A binder at this site has a mixed chemical problem to solve. Acidic side chains, amides and strand backbone lie beside leucines and isoleucines, so it must cover greasy surface without stranding polar groups that would otherwise bond to water. The target is the YdgH/BhsA/McbA-like domain-containing protein of Thorsellia anophelis DSM 18579, and the binder is a helical minibinder of 94 residues. Every structure and binding outcome here is computed, not measured.

Target sequence: MKTLKVLGSAILLSILSSQVMAAELVNTAQGEKVGVVTANTYNGLDDAVAKISKKADALGASSFRIISTNENDNGNLHITAAVYK

Starting design: SERVRRRLLNELRITRRGLRGDDKAKLVRDFYRLLRDAKRYAEEEGDRRMARKVDQQERIGRRHSGTMSLKTLKALVQNFLDNVEEWLREVESQ

Backbone model:
């Protein structure tokens, strides 16, 4: 009975730790580049960064670096980032 | 002109130093001065592509710098600094 409680708590903490370790925005390349991701938004650059972090997480990356920013005449922000393991 | 180039190099150095600090307002001011000098030098060099890139970044800065986090601002500024420094190396190699 107590073993199941401890095991359940360990699984929960591992899940929370994984979510806390979301891919981090960095200024310089770190480690192995494993791809490039993009995001678009009308809701500001921090929203684009949050979207890119989720895409980086899906690729198993631990960090990402902005390599291009653009905004079209309609106000759509387009961000490109390199992602690293 | 050599005068504009020297001012641009000085503003690159000042702005890059600001990336290590925590003063967002100063970083924004330094970034605007950098953008102005980069545009002026790109125009003097006749580099319309670079001048257009500078205009795009200035527009983004004016519209979004007040609401973006300092971390995101630093990443945007870092990318621009790297692009200008690479561009200057290309200009100097001609």

Each mutant is made from the running best, initially the starting design, and compared with it. Substitutions are always in the binder.

## Mutant 1: I60K, K71R, A75L

I60, in helix 3, rests against target T69, N70 and E71. In helix 4, K71 pairs with target E24 and touches L25, while A75 meets target L25 and I66. Carrying I60K, K71R and A75L, the binder is probably a far weaker binder than the running best.

No reliable complex emerges. A buried charge at position 60 or crowding at 75 could be responsible, but the substitutions cannot be separated.

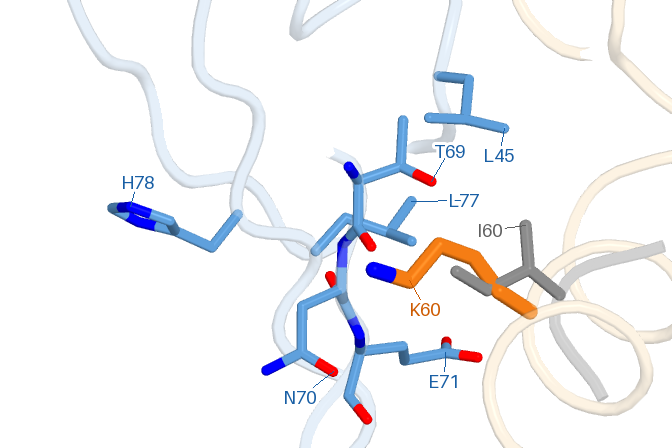
I60K, with the mutant laid onto the earlier pose near target T69, N70, E71 and L77, shows the old side chain in gray, the new in orange and target residues in blue. Only one of the repeated predictions is pictured each time, with dashes for its possible hydrogen bonds; the text counts only contacts that most of the models share.

## Mutant 2: I60M, Q78W

I60 covers target T69 to E71, and Q78, in helix 4, touches target N27. Were the binder to take on I60M and Q78W, the predicted result would be essentially no change in binding.

M60 contacts target T69 and L77, and W78 spans target N27 and T28. Binder L76 gains packing, while Q57 loses its hydrogen bond to the backbone of target T69. Flexible, nonpolar methionine seems an adequate stand-in for isoleucine.

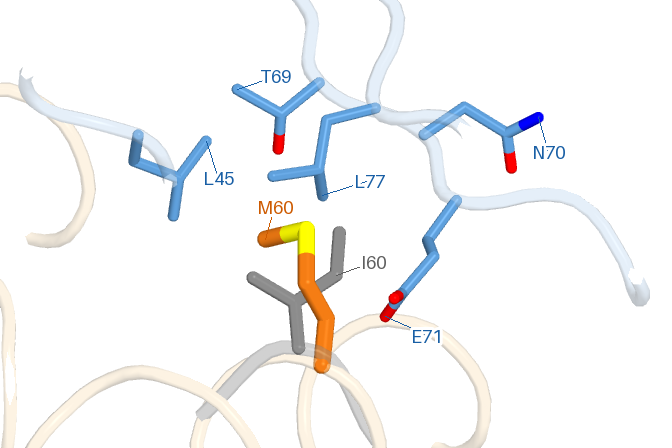
I60M is shown with target L45, T69, N70, E71 and L77.

## Mutant 3: R63K, T72V

R63, in helix 3, forms a salt bridge with target E71. T72, in helix 4, touches target L45 and hydrogen-bonds to D46. The R63K/T72V mutant may well bind about as tightly as the running best, by prediction.

K63 preserves the salt bridge. V72 has no hydroxyl to bond with but packs against target L45, D46 and V49, plausibly an even trade. Binder Q56 also gains a hydrogen bond to target N70.

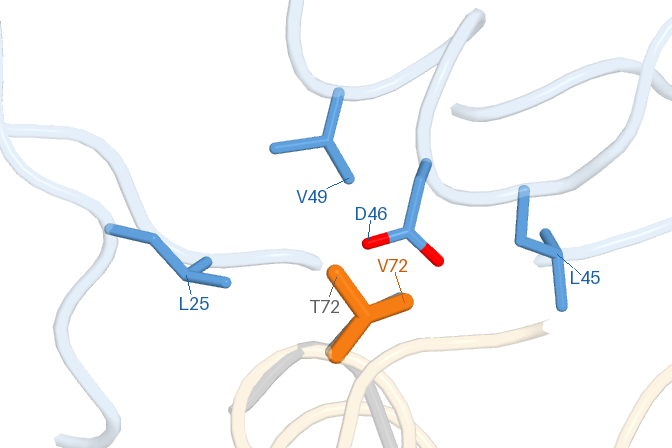
T72V is shown with target L25, L45, D46 and V49.

## Mutant 4: R3Y, Q56N

R3, in helix 1, has no lasting target contact, and Q56, in helix 3, only grazes target N70. Here is the prediction for R3Y with Q56N: it binds the target better, and it becomes the running best.

N56 packs against target N70 and hydrogen-bonds both to it and to the backbone of E71. Binder R59 gains a bond to the backbone of target N72, and binder L76 settles against target L45 and T69. The shorter amide probably fits the strand well, although Y3, still out of contact, could contribute indirectly.

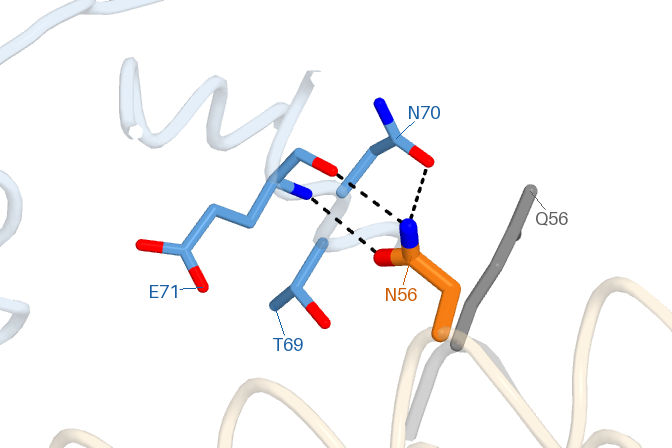
Q56N is shown with target T69, N70 and E71.

## Mutant 5: R59V, R63F, D82I

R59, in helix 3, touches target E71, bonds to the backbone of N72 and pairs with D73. R63 pairs with target E71, and D82 skims target R65. Together, R59V, R63F and D82I are predicted to be highly detrimental to binding.

All three new side chains make only glancing contact, and binder N79 loses its backbone bonds to target I66 and I67. The likely cost is replacing both arginines with groups that offer nothing to the target's carboxylates.

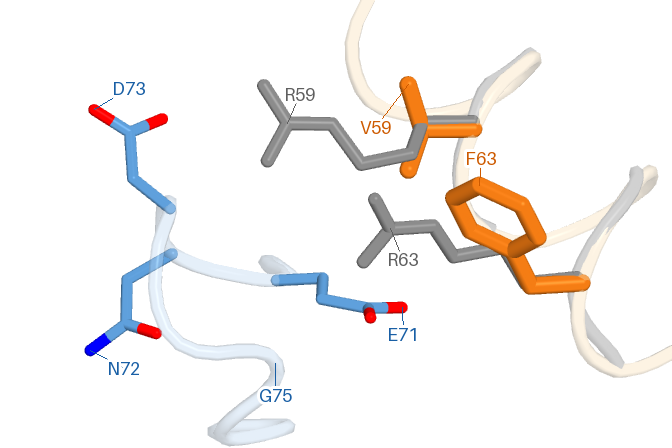
R59V and R63F are shown with target E71, N72, D73 and G75.

## Mutant 6: R59F, I60F

R59 engages target E71 to D73, and I60 now rests on target L77 as well as T69 to E71. Carrying R59F and I60F, the binder is expected to be much weaker than the running best.

The complex cannot be modelled with confidence. Phenylalanine cannot supply the polar bonds of R59, and its rigid ring may not fit where isoleucine and methionine do.

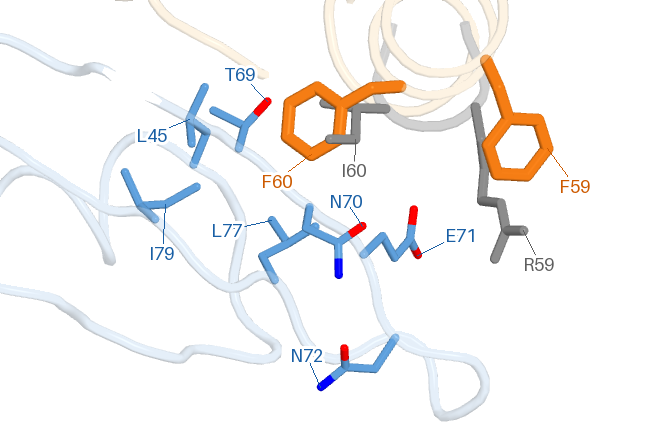
I60F and R59F are shown with target L45, T69, N70, E71, N72 and L77.

## Mutant 7: S69L, L76M

S69, in the loop before helix 4, hydrogen-bonds to target D46 through both backbone and side chain. L76 lies against target L45 and T69. With S69L and L76M, the computed result is about the same binding.

L69 keeps the backbone bond and packs on target D46, while M76 retains only target L45. Binder N79 again loses its bonds to the target backbone, here without evident cost, which suggests they are dispensable.

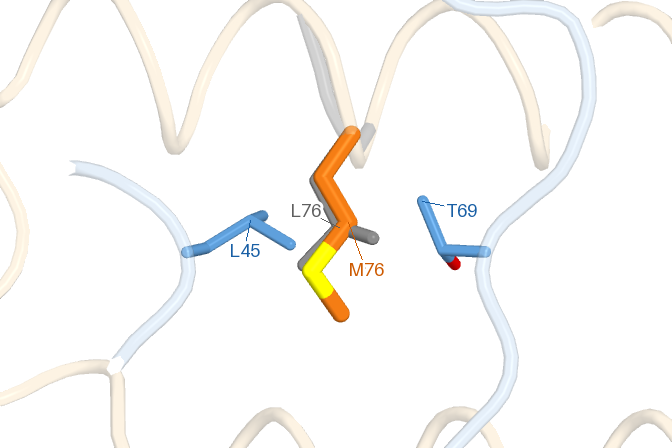
L76M is shown with target L45 and T69.

## Mutant 8: Q57R, H64K, K74Q

In helix 3, Q57 hydrogen-bonds to the side chain and backbone of target T69, and H64 bonds to target E71 while touching L77. K74 brushes target N27. As modelled, the Q57R/H64K/K74Q mutant may well bind far less tightly than the running best.

R57 keeps only the side-chain bond, K64 makes no stable contact, and Q74 remains marginal. Binder L76 and N79 also lose packing. Losing the histidine is a plausible cause, suggesting that positive charge alone cannot replace a ring that both packs and bonds.

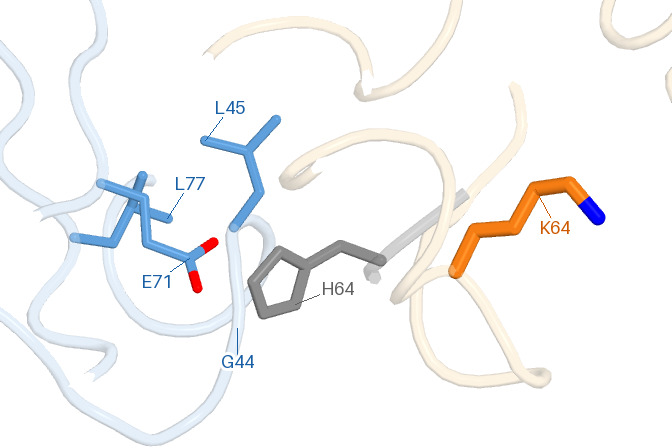
H64K is shown with target G44, L45, E71 and L77.

## Mutant 9: I60K, R63K

I60 sits on target T69 to E71 and L77, and R63 pairs with target E71. For I60K with R63K, the prediction is much worse binding.

No dependable binding mode appears. Since mutant 3 tolerates R63K, suspicion falls on I60K, which would put a charge where close packing excludes water.

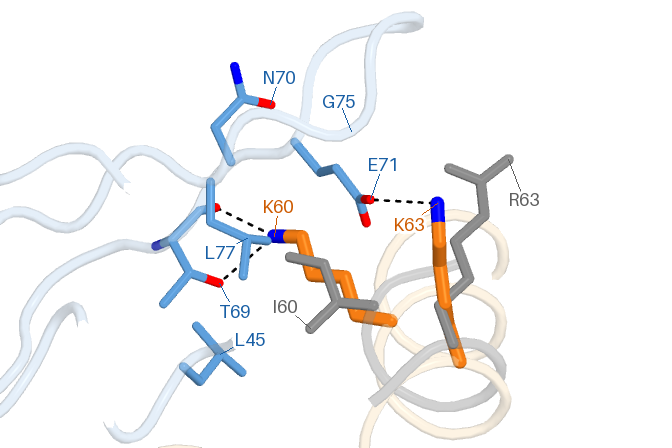
I60K and R63K are shown with target L45, T69, N70, E71 and L77.

## Mutant 10: R63K, M68Y, A75M

R63 pairs with target E71, loop residue M68 touches target L45, and A75 touches target L25. The combination of R63K, M68Y and A75M is likely, in the model, to be very detrimental to binding.

K63 and Y68 keep the old contacts, and M75 adds target L45 and I66. However, binder H64 loses target E71 and L77, and binder L76 loses target T69. Extra bulk at 68 or 75 may wedge the binder out of position.

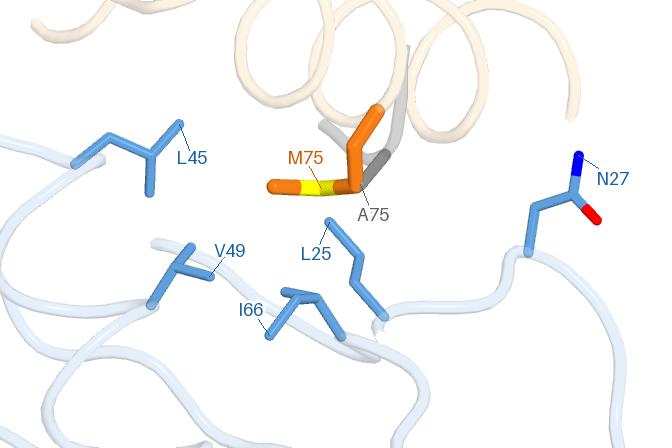
A75M is shown with target L25, N27, L45, V49 and I66.

## Mutant 11: S69K, N79A, D82N

S69 bonds to target D46. In helix 4, N79 packs on target I66 and I67 and bonds to their backbone, while D82 grazes target R65. Carrying S69K, N79A and D82N, the binder is probably stronger by prediction, and this mutant becomes the running best.

K69 keeps the backbone bond to target D46 and packs against it, A79 touches only target I66, and N82 stays peripheral. The contacts do not explain the gain. Alanine may help by favoring a helix and sparing an amide from burial, but no substitution is isolated.

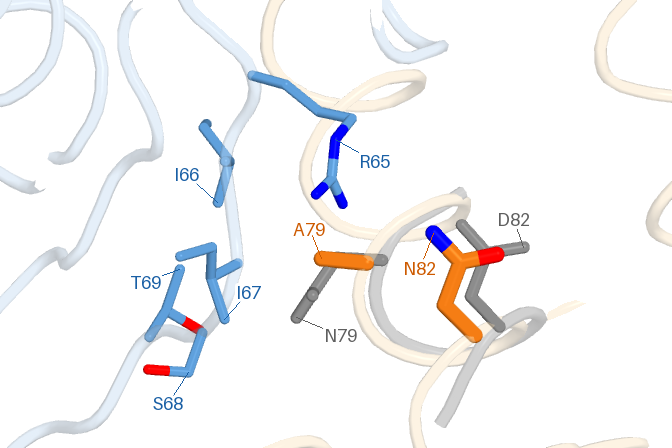
N79A and D82N are shown with target R65, I66, I67, S68 and T69.

## Mutant 12: R59K, R63K, L76S

R59 now pairs with target E71 and D73 and bonds to the backbone of N72 and D73. R63 pairs with target E71, and L76 touches target L45 and T69. Were the binder to take on R59K, R63K and L76S, no real change in binding would be expected.

K59 contacts only target E71, bonding to its backbone, and K63 keeps its salt bridge. S76 hardly reaches the target, while binder A79 gains target I67. Retaining positive charge may be enough here.

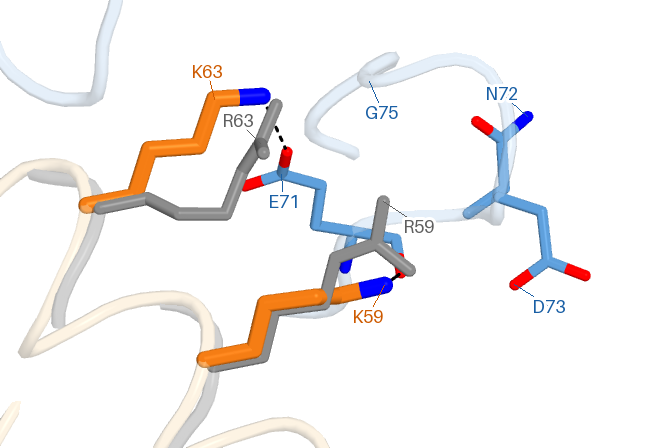
R59K and R63K are shown with target E71, N72, D73 and G75.

## Mutant 13: D47S, T72V

Binder D47 lies in a loop with no persistent target contact, and T72 meets target L45 and D46. The D47S/T72V mutant may well match the running best in predicted affinity.

S47 stays out of contact, and V72 again exchanges a hydrogen bond for packing that extends to target V49. Binder K53 picks up a bond to the backbone of target T69, with no apparent benefit.

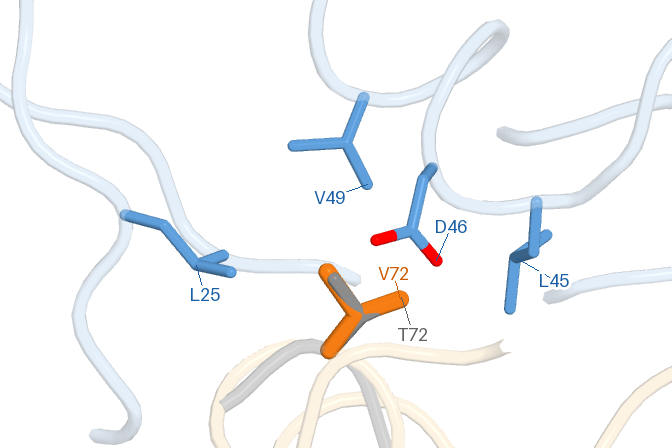
T72V is shown with target L25, L45, D46 and V49.

## Mutant 14: I60K, A75F

I60 covers target T69 to E71 and L77, while A75 fits against target L25 and I66. The computed verdict on I60K with A75F is that it binds far worse.

Again there is no trustworthy complex. Every mutant with K60 behaves this way, so the lysine may suffice as an explanation, leaving the effect of F75 uncertain.

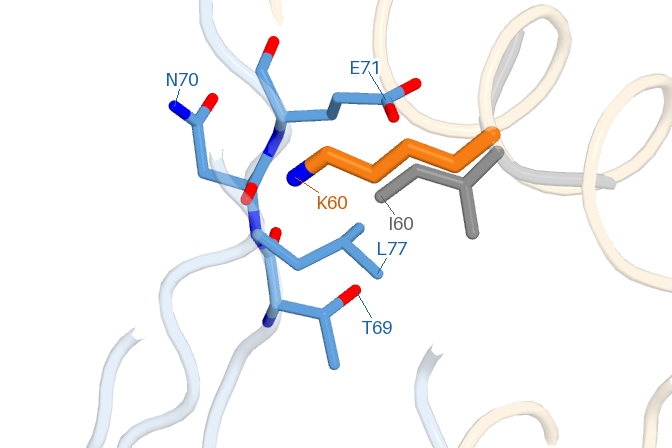
I60K is shown with the mutant laid onto the earlier pose, near target T69, N70, E71 and L77.

## Mutant 15: N56Q, R59Y, T72V

N56 bonds to target N70 and the backbone of E71, R59 engages target E71 to D73, and T72 meets target L45 and D46. Together, N56Q, R59Y and T72V are predicted to be detrimental to binding.

Q56 keeps only the backbone bond, Y59 merely packs on target E71, and binder L76 loses its packing. V72 makes the same contacts as in the neutral mutants, so the lost polar bonds at 56 and 59 are the likelier cause.

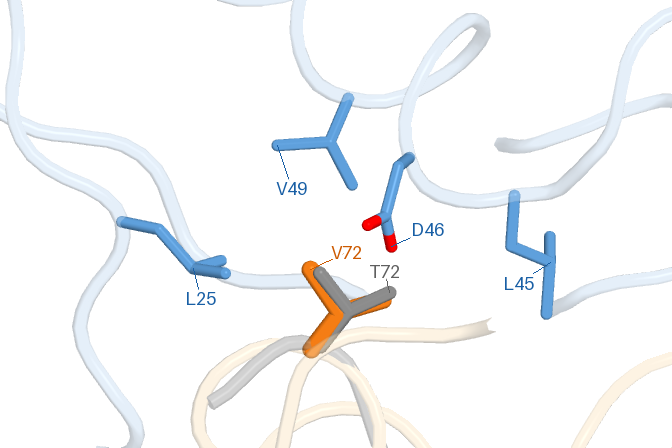
T72V is shown with target L25, L45, D46 and V49.

## Mutant 16: K69S, L76S

K69 touches target D46 and bonds to it through the backbone, and L76 lies on target L45 and T69. Carrying K69S and L76S, the binder is probably no different in modelled strength.

S69 restores the side-chain bond to target D46. S76 makes only faint contact, and binder A79 again reaches target I67, perhaps compensating. The result suggests that K69 alone does not account for the gain in mutant 11.

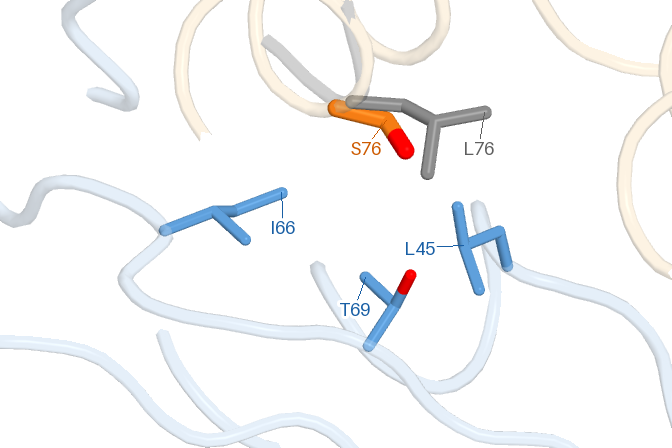
L76S is shown with target L45, I66 and T69.

## Mutant 17: L19I, T72V

L19, in helix 1, has no regular target contact, and T72 meets target L45 and D46. With L19I and T72V, the expected result is roughly unchanged binding.

I19 just brushes target N27, and V72 packs on target L45, D46 and V49. Threonine and valine share a small branched shape, which seems to matter more here than the hydroxyl.

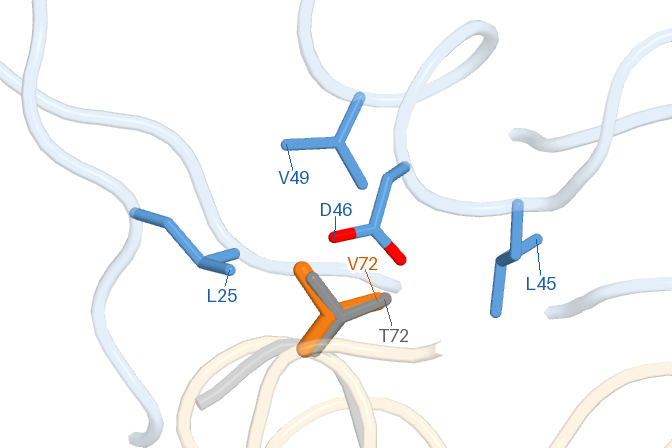
T72V is shown with target L25, L45, D46 and V49.

## Mutant 18: R59K, K69I, Q78E

R59 engages target E71 to D73, K69 meets target D46, and Q78 touches target N27. In the prediction, the R59K/K69I/Q78E mutant may well bind less tightly than the running best.

K59 loses target N72 and D73, I69 keeps the old contacts, and E78 adds a salt bridge to target R65. Because mutant 12 tolerates K59, its reduced reach is not a sufficient explanation, and the contacts leave the cause open.

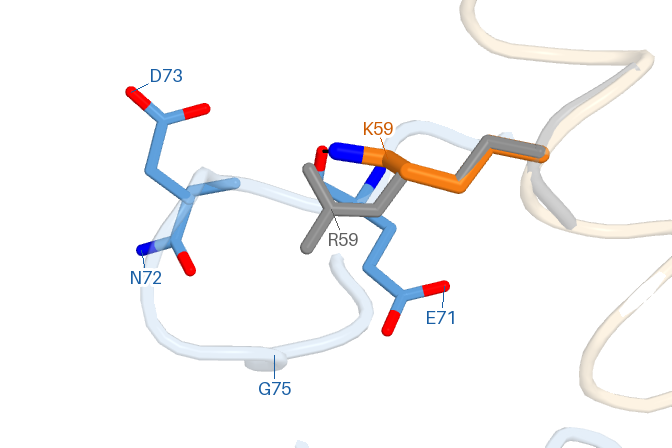
R59K is shown with target E71, N72, D73 and G75.

## Mutant 19: K69S, A75G

K69 meets target D46, and A75 sits against target L25 and I66. For K69S with A75G, the prediction is about the same binding.

S69 regains its side-chain bond, G75 only skims target N27 and I66, and binder A79 picks up target I67. Every mutant that enlarges residue 75 fares far worse, so staying small may matter more than packing there, though each also carries other substitutions.

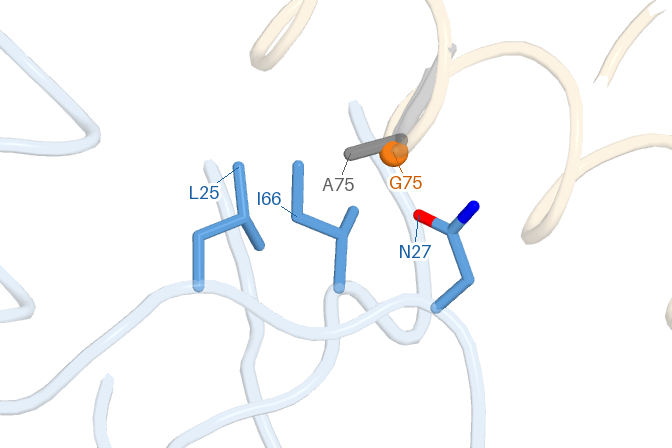
A75G is shown with target L25, N27 and I66.

## The overall best design

Mutant 11 is the overall best, carrying R3Y, Q56N, S69K, N79A and D82N. It is predicted to bind better than the starting design, with a confidently modelled interface.

Final design: SEYVRRRLLNELRITRRGLRGDDKAKLVRDFYRLLRDAKRYAEEEGDRRMARKVDNQERIGRRHSGTMKLKTLKALVQAFLNNVEEWLREVESQ

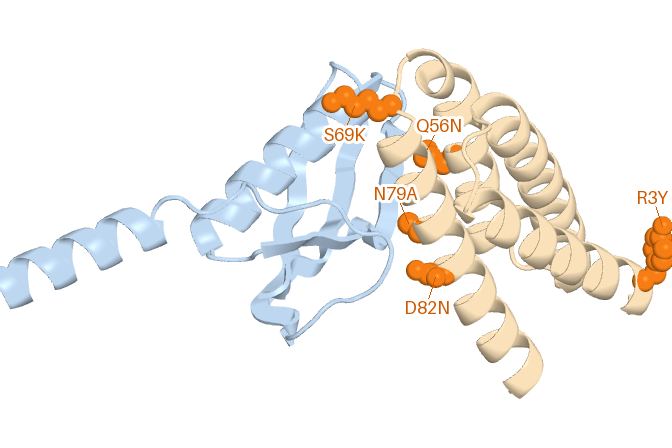
The whole final complex is shown with the target in pale blue, the binder in pale orange and side chains that differ from the start as orange spheres.

## What the target wants

On binder helix 3, the predictions favor a nonpolar, nonaromatic residue at 60, isoleucine or methionine, over target T69 and L77. Around it they favor hydrogen bonding from N56, Q57 and H64 to target T69 to E71, and positive charge at 59 and 63 facing the acidic patch of target E71 and D73. Lysine can serve at 63, while arginine reaches more partners at 59.

In the loop and helix 4, the favored designs keep M68 on target L45, a backbone bond from residue 69 to target D46, and K71 beside target E24. They have threonine or valine at 72, alanine or glycine at 75, and, in the best design, alanine at 79. Position 76 accepts leucine, methionine or serine.

The predictions argue against lysine or phenylalanine at 60, uncharged replacements for the helix 3 arginines, loss of H64 and bulk at 75. Since substitutions always come in groups, these preferences are inferences, and the case against lysine at 60 is the best supported.